The starting design was a 90-residue minibinder that rested three of its strands against a largely β-strand surface of its target, large ribosomal subunit protein bL9 from Lentisphaerota.

The target sequence: MAVELILLEDVKDLGQLGDKVRVAEGYARNYLLPRHLAARATKATLRILEAKKLALQKQAEDRLAVAQAMAEKITQTSVTLTMEATEENKLYGSVGAQQVVDALKEIGIEIERHAVQLAEPIKETGVFNLDIKLHDDVQAVLKLWVVAKKEPGQPAT

The starting binder: SNDTRRERRRRIRRIRRLGRRVARRVKRELGPGAEVRPQRIIFFAKKEPIGLALAIYADVDEREKRRYMRIIRRVLREFGAPKAEVKILQ

Predicted structure:
């Protein structure tokens, strides 16, 4: 005799969390139910779990879509940071992940600091291609210009 | 390795020499009509490859900016650096 259960966890070779399965009564009674790996499938329980499954899928799809849109925007954009620097192109400060996050925020792109793949602070002017990891499956390259602030007076030449 | 570091430094020196030559030519071509002459060459530094970049300081409108870009890109092609990055700043 087979019984219908809903999985409460991923079960090897049977299904994933939220799946409705038909199993032998002994397997249900002696393994799945006692270990809290599944529960009885009622019409009300199945409807609630299916709605939750669909909501979780949509949330994951929405997060991926947001990351993809952001990656495209980053790829189409270059960002310029104006910093104080010496005549030898050395910054008095540095550019780290937080400065990149702040610069992107100014153009309407909000990312987390850990998304910026910057192994060490930038300490000179130049053009830098930075990897931005927005999602496990989504990354983009940001073109970052670090330029010197124009001095109003004459520097020593 | 030491050989890789020496090779990188040699490339950087070559790019800097090229940048100075390009900057002199660009300054001559843009002429006195600009209030700010190019004063700085910013080389493009990334893992691979290292390239040339130019930052030009000039207070110009969009039409003059397009003219500057045409001149700069022509000069870059003549010097064998057509892929150099260019930005005009106020």
């Amino acid at each position: 005799m087979a019984v219908e259960l809903i999985l409460l966890e991923d079960v090897k070779d049977l299904g994933q969390l939220g799946d409705k399965v038909r199993v032998a009564e002994g397997y249900a009674r002696n393994y799945l139910l006692p270990r809290h790996l599944a529960a009885r499938a009622t019409k009300a329980t199945l409807r609630i779990l299916e709605a939750k499954k669909l909501a979780l899928q949509k949330q994951a799809e929405d997060r991926l879509a947001v990351a993809q849109a952001m990656a495209e925007k980053i790829t189409q954009t270059s960002v310029t940071l104006t910093m104080e620097a010496t005549e030898e192109n050395k910054l008095y400060g540095s550019v780290g992940a937080q400065q990149v996050v702040d610069a992107l925020k100014e153009i309407g792109i909000e990312i987390e600091r850990h998304a910026v793949q910057l192994a060490e602070p930038i300490k000179e002017t130049g053009v830098f291609n930075l990897d931005i990891k927005l999602h496990d499956d989504v990354q983009a390259v940001l073109k970052l210009w670090v330029v010197a602030k124009k001095e109003p007076g004459q520097p020593a030449t | 390795s030491n050989d890789t570091r020496r090779e990188r430094r040699r490339r950087i020196r070559r790019i800097r020499r090229l940048g100075r030559r390009v900057a002199r030519r660009v300054k001559r071509e843009l002429g006195p009509g600009a209030e700010v002459r190019p004063q700085r060459i910013i080389f493009f530094a990334k893992k691979e490859p290292i390239g040339l970049a130019l930052a030009i300081y000039a207070d110009v409108d969009e039409r003059e900016k397009r003219r500057y870009m045409r001149i700069i890109r022509r000069v870059l092609r003549e010097f064998g650096a057509p892929k150099a990055e260019v930005k005009i700043l106020q």

Every structure and every change in binding described here was computed, and none was measured. On the binder's first strand, Ile42 lay against target Gly126. On the second, Ala53 met target Trp145, while Tyr57 hydrogen-bonded to the backbone of target Ala148 and leaned on Lys150. On the third, Glu85 formed a salt bridge with target Lys143 and touched Val127 and Trp145, Lys87 also rested on that tryptophan, and Leu89 covered target Val147. Each trial was made from the best design so far, the working design, and compared with it.

The first trial put asparagine in place of Arg40 and phenylalanine in place of Val86, and predicted affinity was essentially unchanged. On the first strand, the arginine had only grazed target Asn89 and Thr125, whereas the asparagine made a backbone hydrogen bond with target Val127. Position 86, on the third strand, stayed at the fringe of target Trp145. Neither substitution was kept.

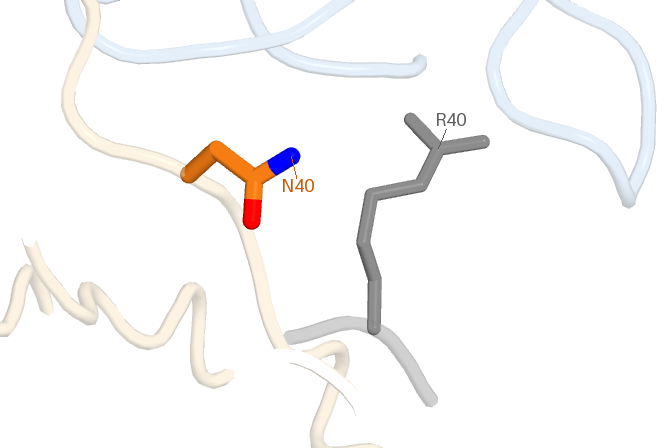
Asparagine in place of Arg40, with the old binder overlaid on the new pose; old side chains are gray, new ones orange and target residues blue, though none is near enough to appear here. The close-ups each come from a single predicted structure, whose polar contacts are dashed; only those that persist from model to model count as bonds in the text.

With glutamate in place of Phe44, predicted affinity rose. In the loop after the first strand, the phenylalanine had only brushed target Val127, Phe128 and Asn129. The glutamate settled against target Leu118 and Leu130, and its backbone hydrogen-bonded to that of Asn129. No salt bridge appeared, so the benefit may have come from a slimmer, more flexible side chain letting the loop approach the target strand. This became the working design.

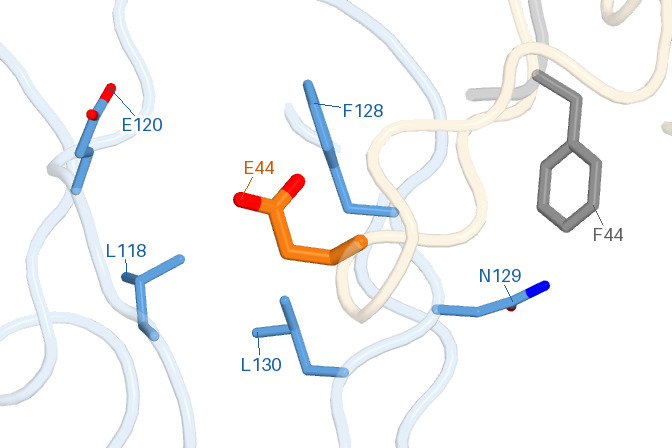
Glutamate in place of Phe44, with target Leu118, Glu120, Phe128, Asn129 and Leu130.

Next came tyrosine in place of Ala53 and phenylalanine in place of Leu54, a pair predicted to weaken binding greatly. Both sat on the second strand, the alanine against target Trp145 and the leucine scarcely reaching it. The variant could not be placed reliably on the target. A large ring may not have fitted where a methyl group had been, but the two substitutions were not separated, and both were dropped.

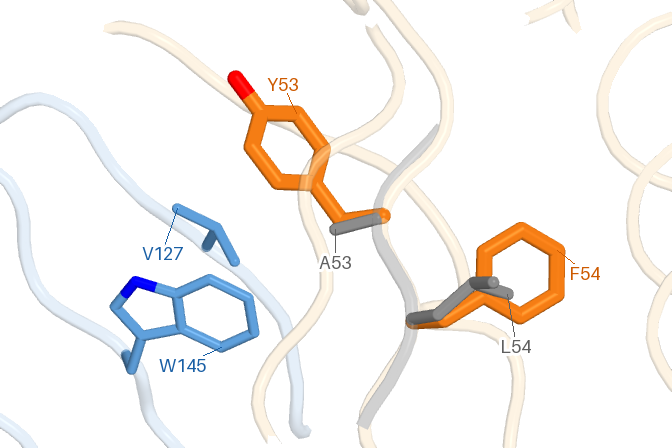
Tyrosine in place of Ala53 and phenylalanine in place of Leu54, with target Val127 and Trp145.

Asparagine in place of Leu89 was predicted to diminish binding. The leucine, near the end of the third strand, had given target Val147 a hydrophobic partner, and the polar asparagine hardly reached it. Binder Lys87 gained a hydrogen bond to target Thr80, apparently too little to compensate. Leucine stayed.

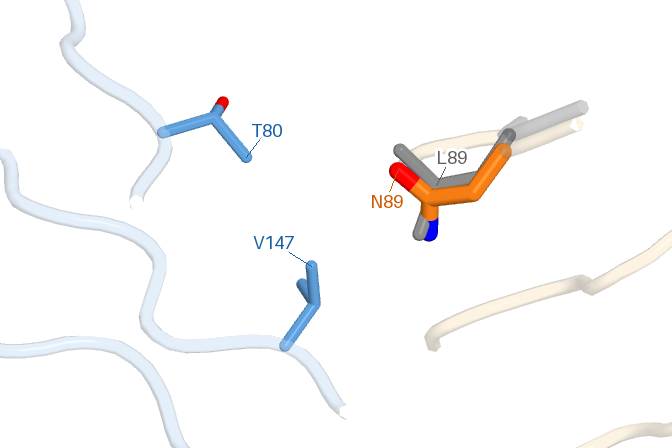
Asparagine in place of Leu89, with target Thr80 and Val147.

The fifth trial combined phenylalanine in place of Glu44 with isoleucine in place of Ala55, and predicted affinity fell. The phenylalanine lay on target Asn129, without the backbone bond or the contacts with Leu118 and Leu130. On the second strand, the isoleucine reached target Trp145 and Val147, where alanine had only skimmed the tryptophan. The binder also shifted, bringing its Ile42 onto target Val127 and pulling its Gln39 off target Thr125 and Gly126. Undoing the earlier gain at position 44 could explain the fall, leaving the isoleucine's own effect unknown. The pair was set aside.

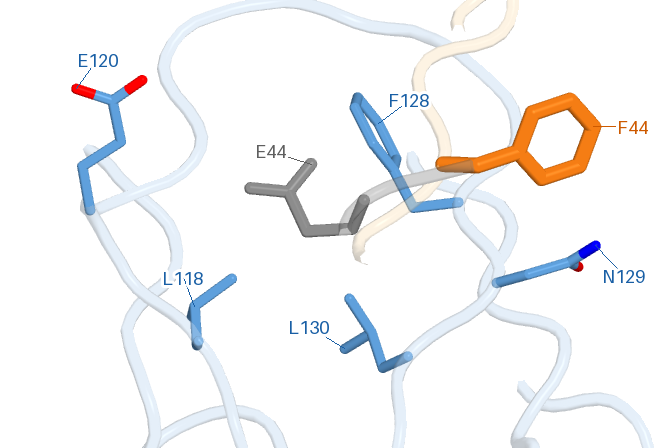
Phenylalanine in place of Glu44, with target Leu118, Glu120, Phe128, Asn129 and Leu130.

Methionine in place of Ile41 was predicted to be tolerated, with no real change in binding. Either hydrophobic side chain reached from the first strand to target Val127, so they seemed to do the same job. Binder Ala53 now touched that valine as well, but the working design kept its isoleucine.

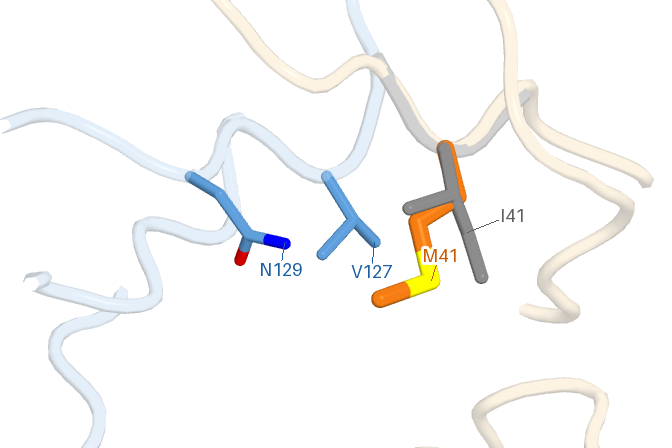
Methionine in place of Ile41, with target Val127 and Asn129.

For aspartate in place of Tyr57, predicted affinity was lower. The aspartate still met target Lys150 but lost both the packing and the hydrogen bond with Ala148, probably for lack of reach. Elsewhere, binder Gln39 lost its bond to target Thr125 and binder Ile41 left target Val127, although binder Lys87 gained bonds to target Ser78 and Thr80. Placing an acid beside a lysine had not produced a salt bridge, and tyrosine was retained.

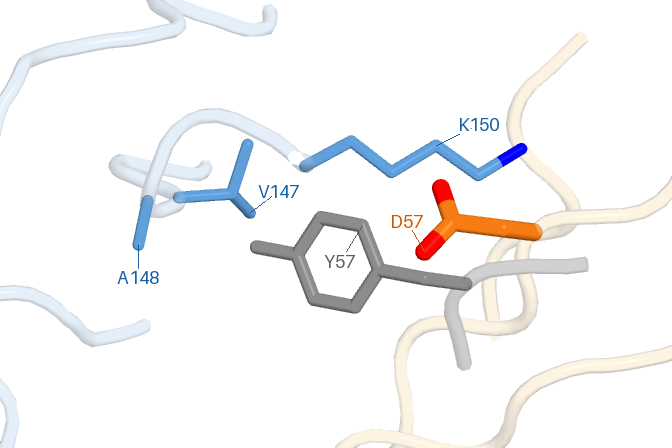
Aspartate in place of Tyr57, with target Val147, Ala148 and Lys150.

Tryptophan in place of Ile42, together with glutamine in place of Tyr57, was predicted to be damaging. Like the isoleucine, the tryptophan lay against target Phe128 and made backbone hydrogen bonds with Val127 and Asn129. The glutamine held on to target Lys150 but lost Ala148, just as aspartate had. That shared loss pointed to position 57, though a cost from the bulky tryptophan could not be excluded. Neither was carried forward.

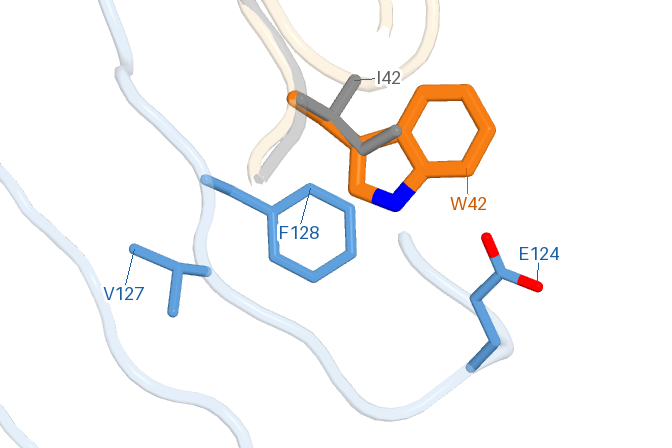
Tryptophan in place of Ile42, with target Glu124, Val127 and Phe128.

The ninth trial put asparagine in place of Glu44 and arginine in place of Lys87, and predicted affinity fell sharply. The glutamate had held the loop against target Leu118, Asn129 and Leu130, and the lysine had lain on target Trp145. No trustworthy bound arrangement emerged, so contacts could not show which of these seemingly modest substitutions was responsible. The working design stood.

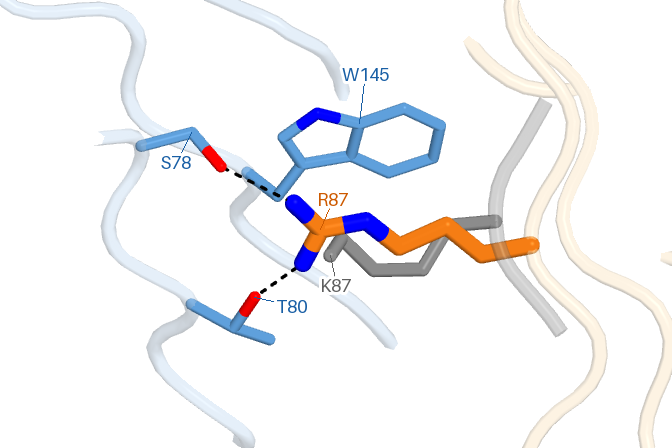
Arginine in place of Lys87, with target Ser78, Thr80 and Trp145.

Leucine in place of Gln39 and glutamine in place of Ile41 were together predicted to strengthen binding. At position 39, on the first strand, leucine gave up hydrogen bonds to target Thr125 and Gly126 but stayed against both and also reached Trp145. Gln41 preserved the contact with target Val127 and added a hydrogen bond to Asn129, while binder Ala53 traded target Trp145 for Val127. The exchange plausibly matched the surface better, with a hydrocarbon by the aromatic ring and an amide by an amide. Both entered the working design, sharing the credit.

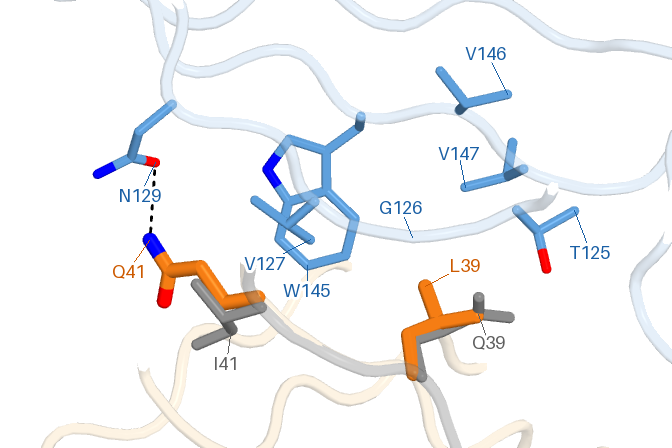
Leucine in place of Gln39 and glutamine in place of Ile41, with target residues including Thr125, Gly126, Val127, Asn129 and Trp145.

With leucine in place of Gln41 and tryptophan in place of Lys87, predicted affinity was far lower. The binder's position became too uncertain to read contacts from. Leucine could not offer glutamine's side-chain bond to target Asn129, but isoleucine and methionine had both been accommodated there. Suspicion therefore fell more on the tryptophan, which may have crowded target Trp145, though it was not tried alone. Both were discarded.

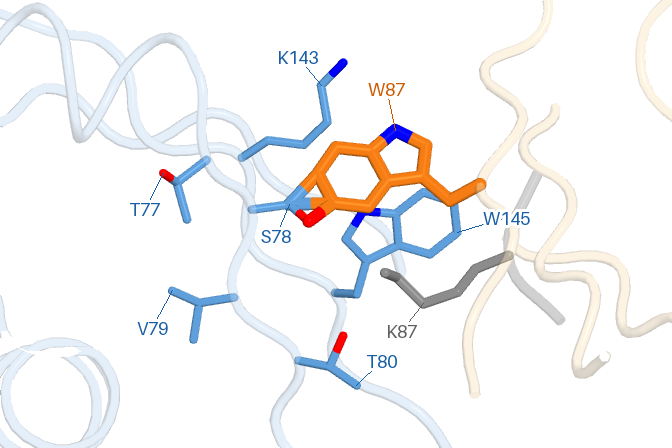
Tryptophan in place of Lys87, with target residues including Ser78, Thr80, Lys143 and Trp145.

Phenylalanine in place of Glu85 was predicted to weaken binding. The ring still lay against target Lys143 and Trp145, but the salt bridge to the lysine was gone. Packing alone apparently could not replace the charge pair, and glutamate remained.

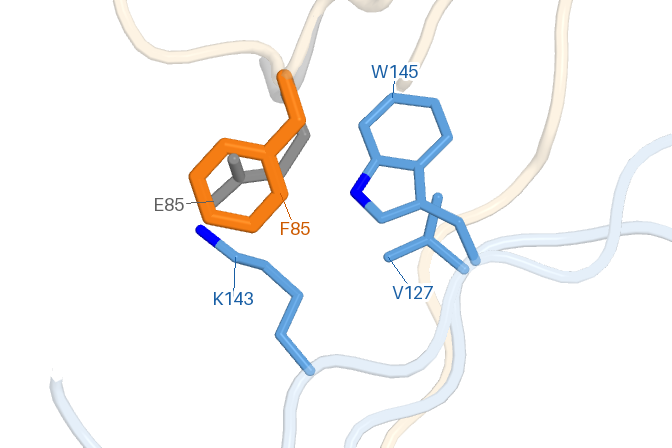
Phenylalanine in place of Glu85, with target Val127, Lys143 and Trp145.

Glutamine in place of Lys87 left predicted affinity about level. It rested on target Trp145 as the lysine had and added a hydrogen bond to Thr80, suggesting that a slender polar side chain could serve here without a positive charge. It was not adopted.

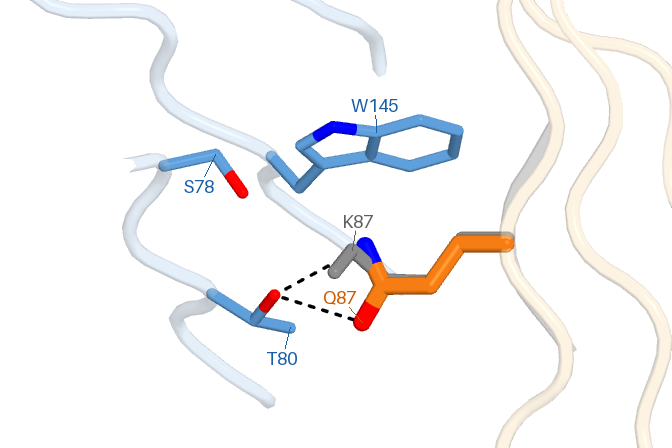
Glutamine in place of Lys87, with target Ser78, Thr80 and Trp145.

Then came leucine in place of Arg40 and aspartate in place of Phe43, a first-strand pair predicted to boost binding. Position 40, which by now had a backbone bond to target Val127, kept it but lost a salt bridge with Glu124. The aspartate made only glancing contact with target Asn129, where the phenylalanine had rested. These local losses did not explain the improvement, although binder Lys87 gained hydrogen bonds to target Ser78 and Thr80, which may have helped. Both substitutions joined the working design.

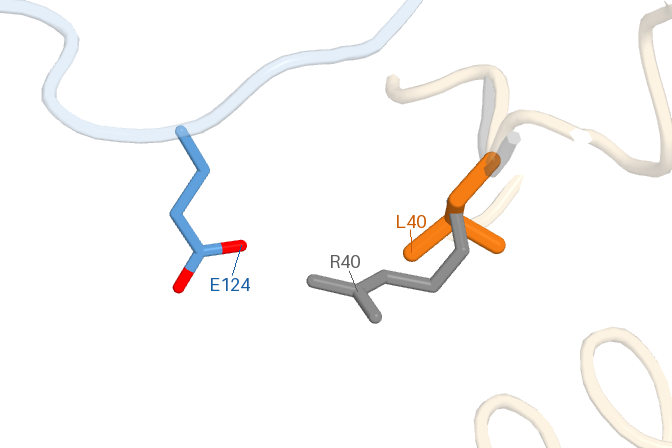
Leucine in place of Arg40, with target Glu124.

With alanine in place of Gln41 and aspartate in place of Glu85, predicted affinity hardly moved. The alanine lost the hydrogen bond to target Asn129 and most of the contact with Val127, while the aspartate kept the salt bridge with target Lys143 and the contact with Trp145. Unless the two effects offset each other, the shorter acid sufficed and the glutamine's bond was dispensable. Neither was kept.

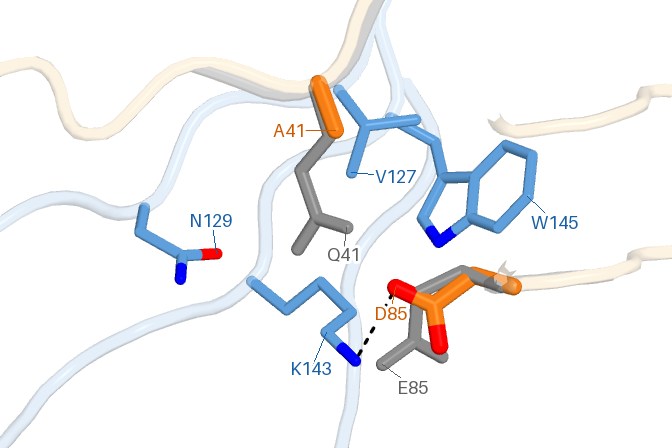
Aspartate in place of Glu85 and alanine in place of Gln41, with target Val127, Asn129, Lys143 and Trp145.

The best design overall thus carried Leu39, Leu40, Gln41, Asp43 and Glu44. Its predicted affinity was far higher than that of the starting design, and its interface was modelled with confidence.

Its sequence: SNDTRRERRRRIRRIRRLGRRVARRVKRELGPGAEVRPLLQIDEAKKEPIGLALAIYADVDEREKRRYMRIIRRVLREFGAPKAEVKILQ

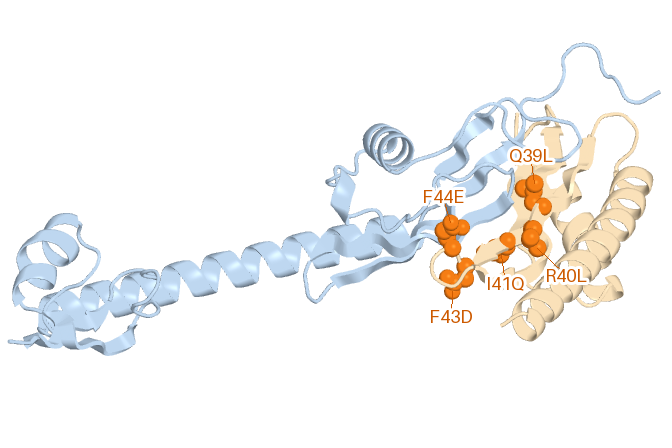
The whole final complex, with the target pale blue, the binder pale orange and the side chains that differ from the start as orange spheres.

The predictions favored a binder whose first strand and following loop paired with the backbone of target Val127 and Asn129, through binder positions 40, 42 and 44. They preferred glutamate to phenylalanine at 44, beside target Leu118 and Leu130. Leu39 with Gln41, and Leu40 with Asp43, were favored as pairs, although position 41 accepted several kinds of side chain. Across the other strands, the predictions favored tyrosine at 57 to reach the backbone of target Ala148, an acid at 85 for target Lys143, a slender lysine or glutamine at 87 along target Trp145, and hydrophobic leucine at 89 over target Val147. They argued against shorter polar residues at 57, a polar replacement at 89 and an uncharged ring at 85. Less certainly, because the evidence came from paired substitutions, they also argued against added bulk at 53, 54 or 87, around target Trp145.